A lone aspartate lies beside a stretch of hydrophobic strand residues on the ribosomal silencing factor RsfS of Gammaproteobacteria. This surface was the target of a 65-residue, three-helix minibinder. All structures and binding changes described here came from computational prediction, not from experiment.

Target sequence: MSVEVSPETLLKLVTASLGDGKAEDIRVLDVRGVTSITDYMVIASGRSVRQVKALVDRVIEAVRKKNIRPLGIEGANIGEWILIDYGDVVVHTMRPETRTFYQLEKLWDQSELGSDLATAKVDS

Starting binder: SNEVEETIESIKYLMGELRKAKKEGDEEKMIEDVAIMMYLIYLLPPKEKKEYKQLVKDLIKEVKQ

Predicted structure:
């Protein structure tokens, strides 16, 4: 099965999936002028942790139909801000409250970047 | 590696952009800059990730005031 998908086609599929899921305030950032590591970032909001998780699942399912799987997913356990890494496209889905600058410090403190993803310690 | 160095350069550039966005009162750009930096830090090796996570956290605190 051919799975070659351009970054722009992947971007359109992601944004369409988010729109179908009723995501709010979908924004596409072309980051090629900032870094060579990825091409696009999509930022969107879901009204609740439940909707944020549902939007992420919807994107993953739609993109899987093209035989493409995420390279990584961060934040899914908490669901306040979930990152999906597709390489050329990165998807950020978050609650609107988290999308304010005032709340970013709190999220950054408990971010899954570089810390144990379970956040709760796993007893042996 | 050259990729780690490029990632760090991008983070430093975005830290400057965050300060500019604060001066201009552009909260949406501030959030976008942080979102990009969050991804770039996610890609760093453990030592650099810890270092830049702290540096950006300190910047976010500074910029809020």

Each variant was compared with the parent sequence, the best design up to that point. All replacements were in the binder.

## Variant 1: E27W + I31N

In helix 2, E27 hydrogen-bonded to the backbone of target F101, and I31 lay against target R99 and T100. The variant scored below the parent sequence. W27 still touched F101 but lost the hydrogen bond, and N31 only grazed the target. Either loss may have mattered.

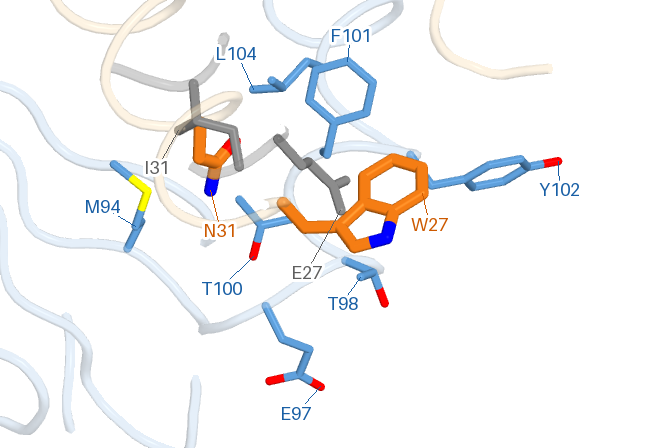
I31N and E27W near target T100, F101 and L104, with old side chains gray, new ones orange and target residues blue. Dashes in these pictures mark polar contacts in a single prediction; a bond that most other predictions lack is treated as absent in the text.

## Variant 2: A35K + Y42R

A35 sat against target W81 and H92, and Y42, further along helix 2, against target E74 and D85. The pair was predicted to be very damaging. R42 formed a salt bridge with E74, but K35 kept only W81, and binder Y39 lost its hydrogen bond to D85. A charge at 35 probably suited the hydrophobic strands poorly.

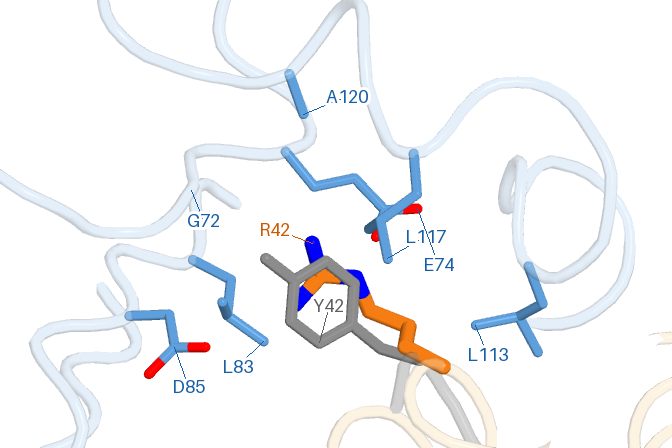
Y42R near target E74, L83 and D85.

## Variant 3: L40F + L43Y

These helix 2 leucines touched target loop residues T35 and I37, respectively. By the model, the variant was far less likely to bind. It could not be placed reliably on the target, so any crowding by the larger rings remained conjecture.

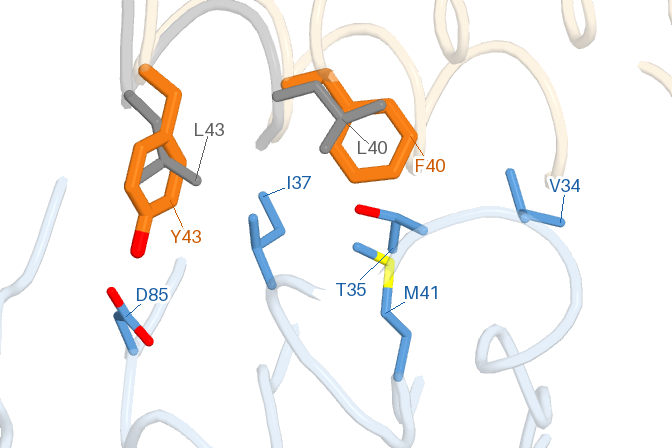
L40F and L43Y near target T35, I37 and M41.

## Variant 4: Y39R + K64Y

Y39 nestled among target T38, M41, L83 and V90 and hydrogen-bonded to D85. In helix 3, K64 touched target F101 and Y102 and paired with E105. The variant scored far below the parent sequence. No dependable complex emerged, though losing the well-enclosed ring at 39 was a plausible cause.

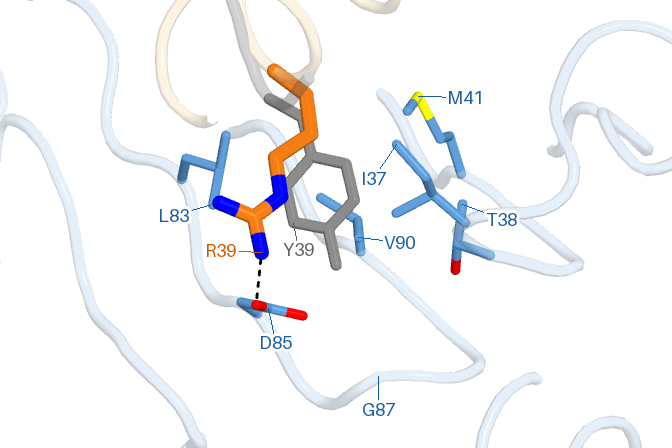
Y39R near target M41, L83, D85 and V90.

## Variant 5: A35L + K50A

A35 offered only a methyl side chain to target W81 and H92, while K50 in helix 3 had no lasting contact. The replacements were predicted to be advantageous, and both were carried forward. L35 reached target I43, H92 and M94, whereas A50 stayed out of contact. Better filling of this hydrophobic patch was the likelier explanation, although it was not tested alone.

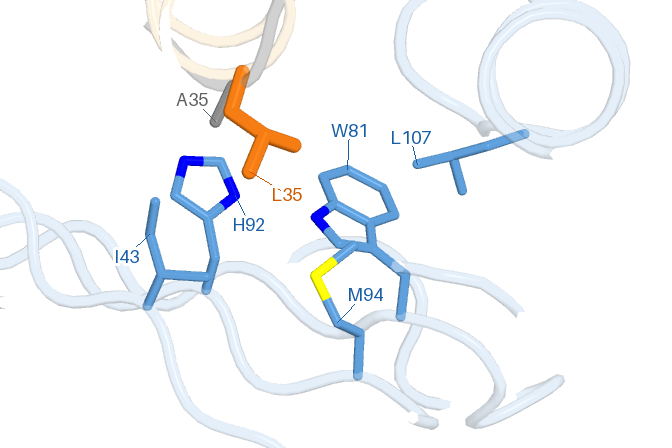
A35L near target I43, W81, H92 and M94.

## Variant 6: L35Y + V56Y

L35 touched target I43, H92 and M94, and V56 in helix 3 rested on target W108. The model rated this variant less likely to bind. Y35 kept the same neighbors and Y56 hydrogen-bonded to the backbone of target L104, but binder S10 and E27 lost their hydrogen bonds. The added bulk may have shifted the binder.

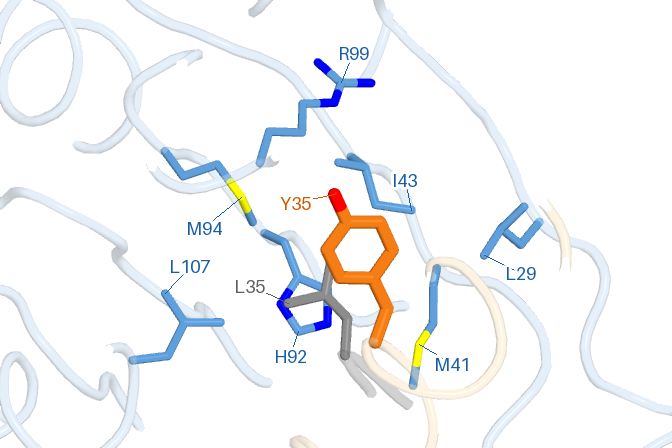
L35Y near target I43, H92 and M94.

## Variant 7: M38F + Y39K

M38 lay against target W81, L107 and W108, and Y39 occupied its pocket beside target D85. A strongly harmful effect was predicted. F38 touched additional residues and K39 formed a salt bridge with D85, but of the other pocket contacts only target V90 remained. Charge pairing apparently could not substitute for the ring's packing.

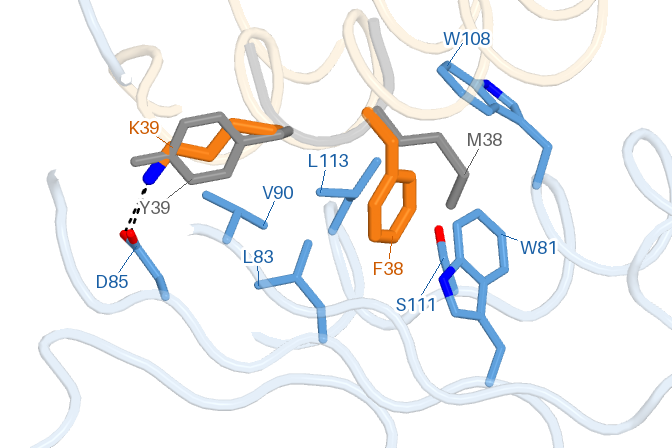
Y39K and M38F near target W81, L83, D85, V90 and W108.

## Variant 8: E28S + L35Y

E28 in helix 2 formed a salt bridge with target R27, and L35 covered the patch around target I43. The result scored below the parent sequence. S28 hydrogen-bonded to R27, and Y35 touched target I43, W81 and M94. Binder S10 and E27 again lost their hydrogen bonds, suggesting that tyrosine fitted less well than leucine at 35.

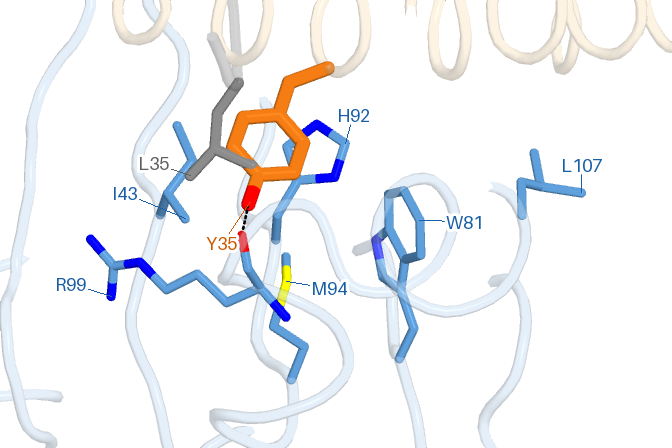
L35Y near target I43, W81 and M94.

## Variant 9: S10D + I60M

S10 in helix 1 hydrogen-bonded to the backbone of target V34, and I60 in helix 3 touched target F101, E105 and W108. This variant scored above the parent sequence and replaced it. D10 hydrogen-bonded to target T35, while M60 added target L104 to the isoleucine's contacts. The new polar partner or methionine's longer reach could have been responsible.

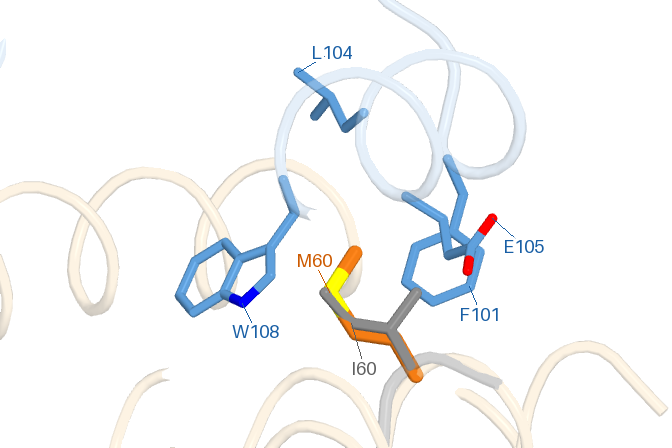
I60M near target F101, L104, E105 and W108.

## Variant 10: E3R + K53H

E3 in helix 1 just brushed target I37, while K53 in helix 3 touched target W108, S111 and L113. The replacements were predicted to be tolerated, without gain, and were not retained. R3 settled against I37 and H53 kept only W108, suggesting that the other lysine contacts were dispensable.

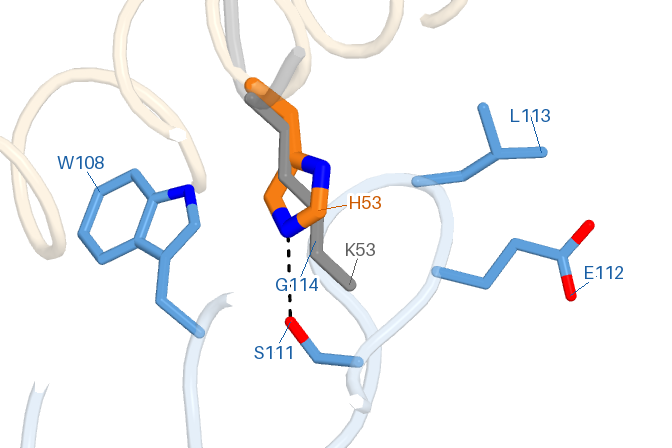
K53H near target W108, S111 and L113.

## Variant 11: Y39V + K53Y

Y39 filled the pocket by target D85, and K53 lay along target W108 and L113. Together the replacements were predicted to be damaging. Y53 hydrogen-bonded to W108, but V39 reached only target V90. Valine was probably too small for the pocket.

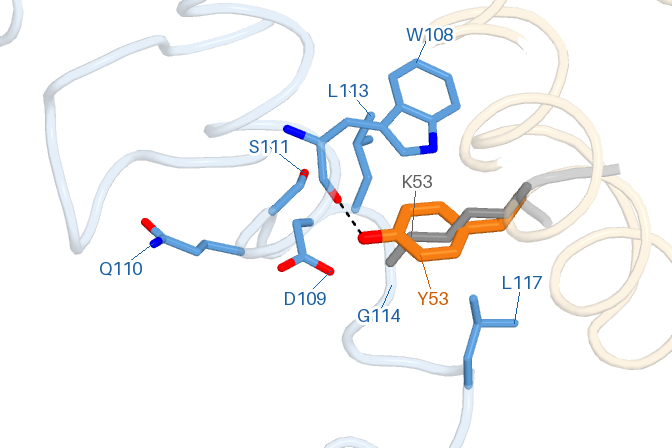
K53Y near target W108, S111 and L113.

## Variant 12: E28F + L40S

E28 paired with target R27, and L40 leaned on target I37. The variant fell far below the parent sequence in score. Both new side chains made only marginal contact. Losing a polar partner for the arginine and hydrophobic cover for the loop may each have contributed.

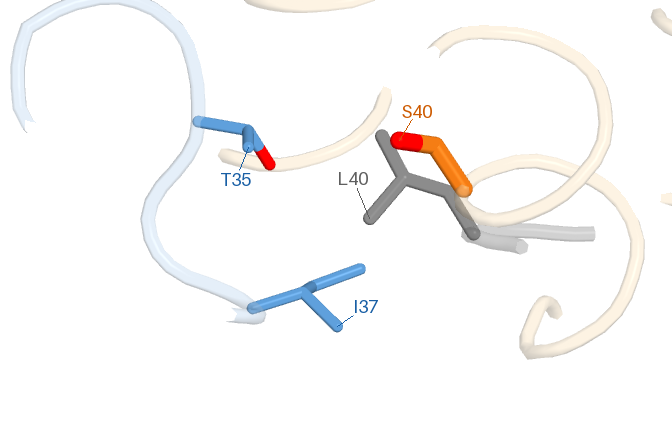
L40S near target T35 and I37.

## Variant 13: E28Q + I36L

E28 held its salt bridge with target R27, and I36 in helix 2 touched target V31 and M41. The pair was predicted to be helpful and entered the parent sequence. Q28 hydrogen-bonded to R27, so a charge was evidently not required. L36 met target V34, T35 and M41, perhaps fitting the loop better, and binder Y39 and Y42 gained target I37 and L83, respectively. Helix 3 also had different partners in this model, which complicated any attribution.

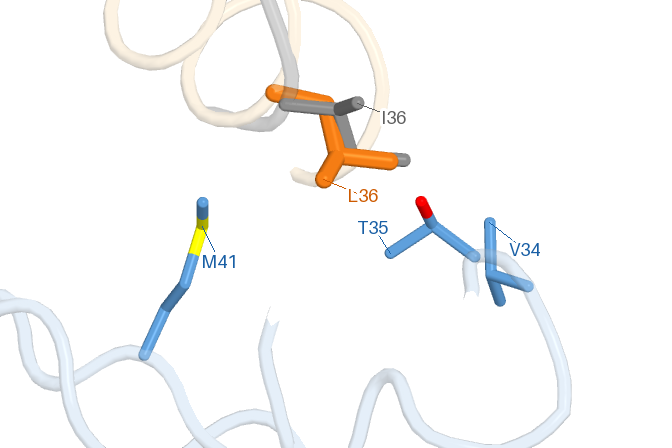
I36L near target V34, T35 and M41, with the old binder superimposed on the new pose.

## Variant 14: E27R + K53R

In the new parent sequence, E27 touched target L107 and K53 formed a salt bridge with target E74. Binding became much less likely, by the model. R27 of the binder had no stable contact, and R53 hydrogen-bonded to target W108 instead of pairing with E74. These changes did not clearly explain so large a drop.

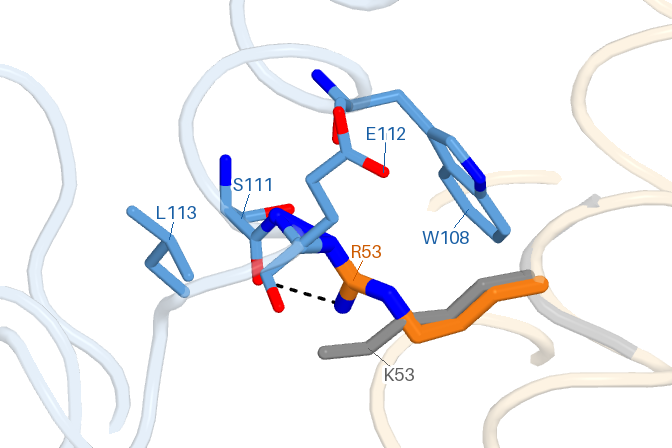
K53R near target W108, S111 and L113, with the old binder superimposed on the new pose.

## Variant 15: Y39F + K64A

Y39 filled its pocket and hydrogen-bonded to target D85, whereas K64 now only skimmed target Q103. The variant scored level with the parent sequence, which was kept. F39 preserved most pocket contacts without the hydrogen bond, implying that the ring mattered more than the hydroxyl. A64 hardly met the target.

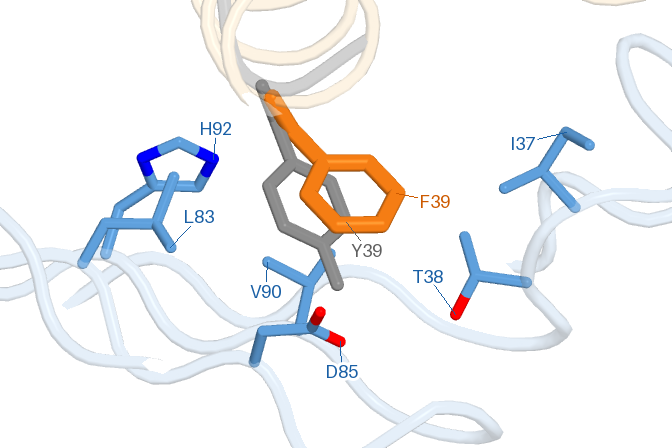
Y39F near target I37, L83, D85 and V90, with the old binder superimposed on the new pose.

## Variant 16: I31V + Y39F

I31 touched target L104, and Y39 again bridged target D85 and its hydrophobic neighbors. The changes were predicted to be harmless but brought no advance, so neither was adopted. V31 lay against target R99, T100, F101 and L104, and F39 sat as before. Both replacements preserved hydrophobic packing, which probably sufficed.

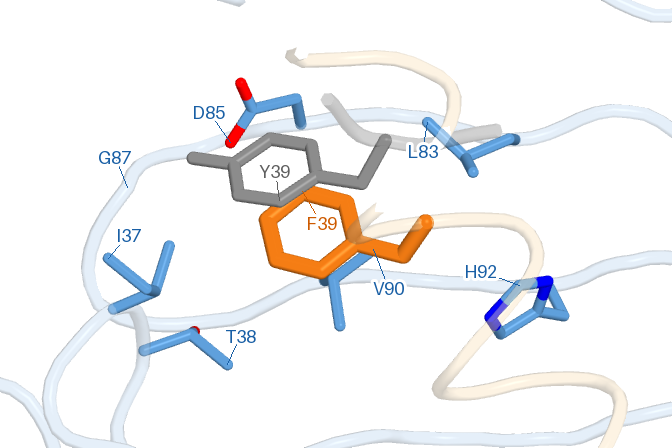
Y39F near target I37, T38, L83, D85 and V90.

## Variant 17: Y42W + M60T

Y42 covered target G72, E74 and L83 and hydrogen-bonded to D85, while M60 touched target F101, Y102 and Q103. The score was essentially unchanged, and the parent sequence stood. W42 covered the same surface and hydrogen-bonded to E74 instead, and T60 touched target F101 and E105. Either ring seemed adequate at 42.

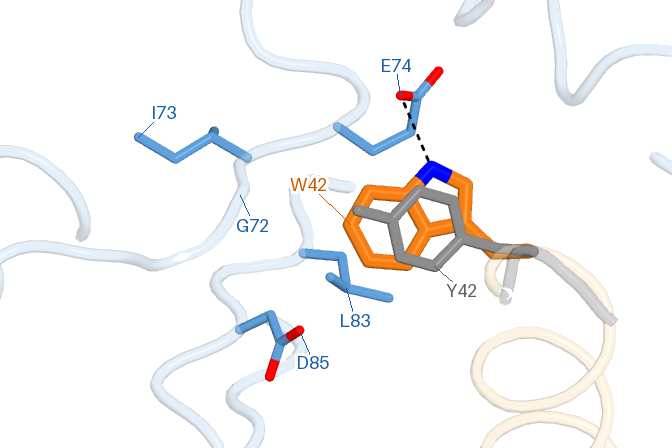
Y42W near target G72, E74, L83 and D85, with the old binder superimposed on the new pose.

## Final design and target preferences

Variant 13 was the best overall, carrying S10D + E28Q + A35L + I36L + K50A + I60M. It scored far above the starting binder, and its interface was predicted with confidence.

Final binder: SNEVEETIEDIKYLMGELRKAKKEGDEQKMIEDVLLMMYLIYLLPPKEKAEYKQLVKDLMKEVKQ

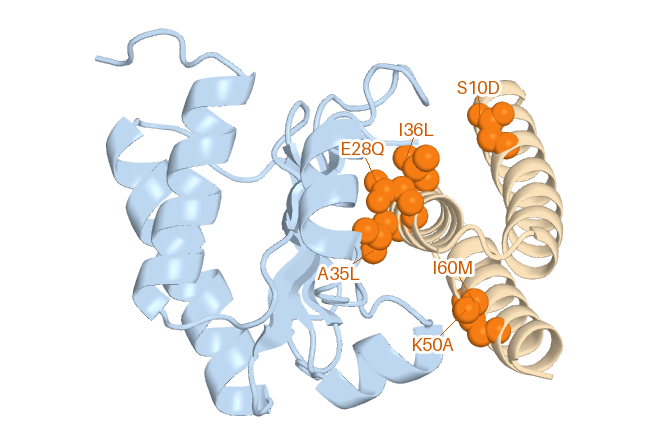
The final complex, with the target pale blue, the binder pale orange and side chains that differ from the start as orange spheres.

The predictions favored an interface carried by binder helix 2, although paired replacements left individual contributions uncertain. Position 39 called for tyrosine or phenylalanine in the pocket around target L83, D85 and V90, and position 42 accepted tyrosine or tryptophan beside target E74. Leucine was favored at 35 over target I43 and H92, and at 36 and 40 along the target loop from V34 to I37. At the margins, the preferred design had glutamine at 28 facing target R27, lysine at 53 near target E74, and methionine at 60 against target F101, where threonine was also tolerated.

The predictions argued against charged or small residues at 39, lysine or tyrosine at 35, serine at 40, and rings at both 40 and 43. Variants with tryptophan or arginine at 27 also scored lower. New salt bridges did not rescue variants that gave up hydrophobic packing.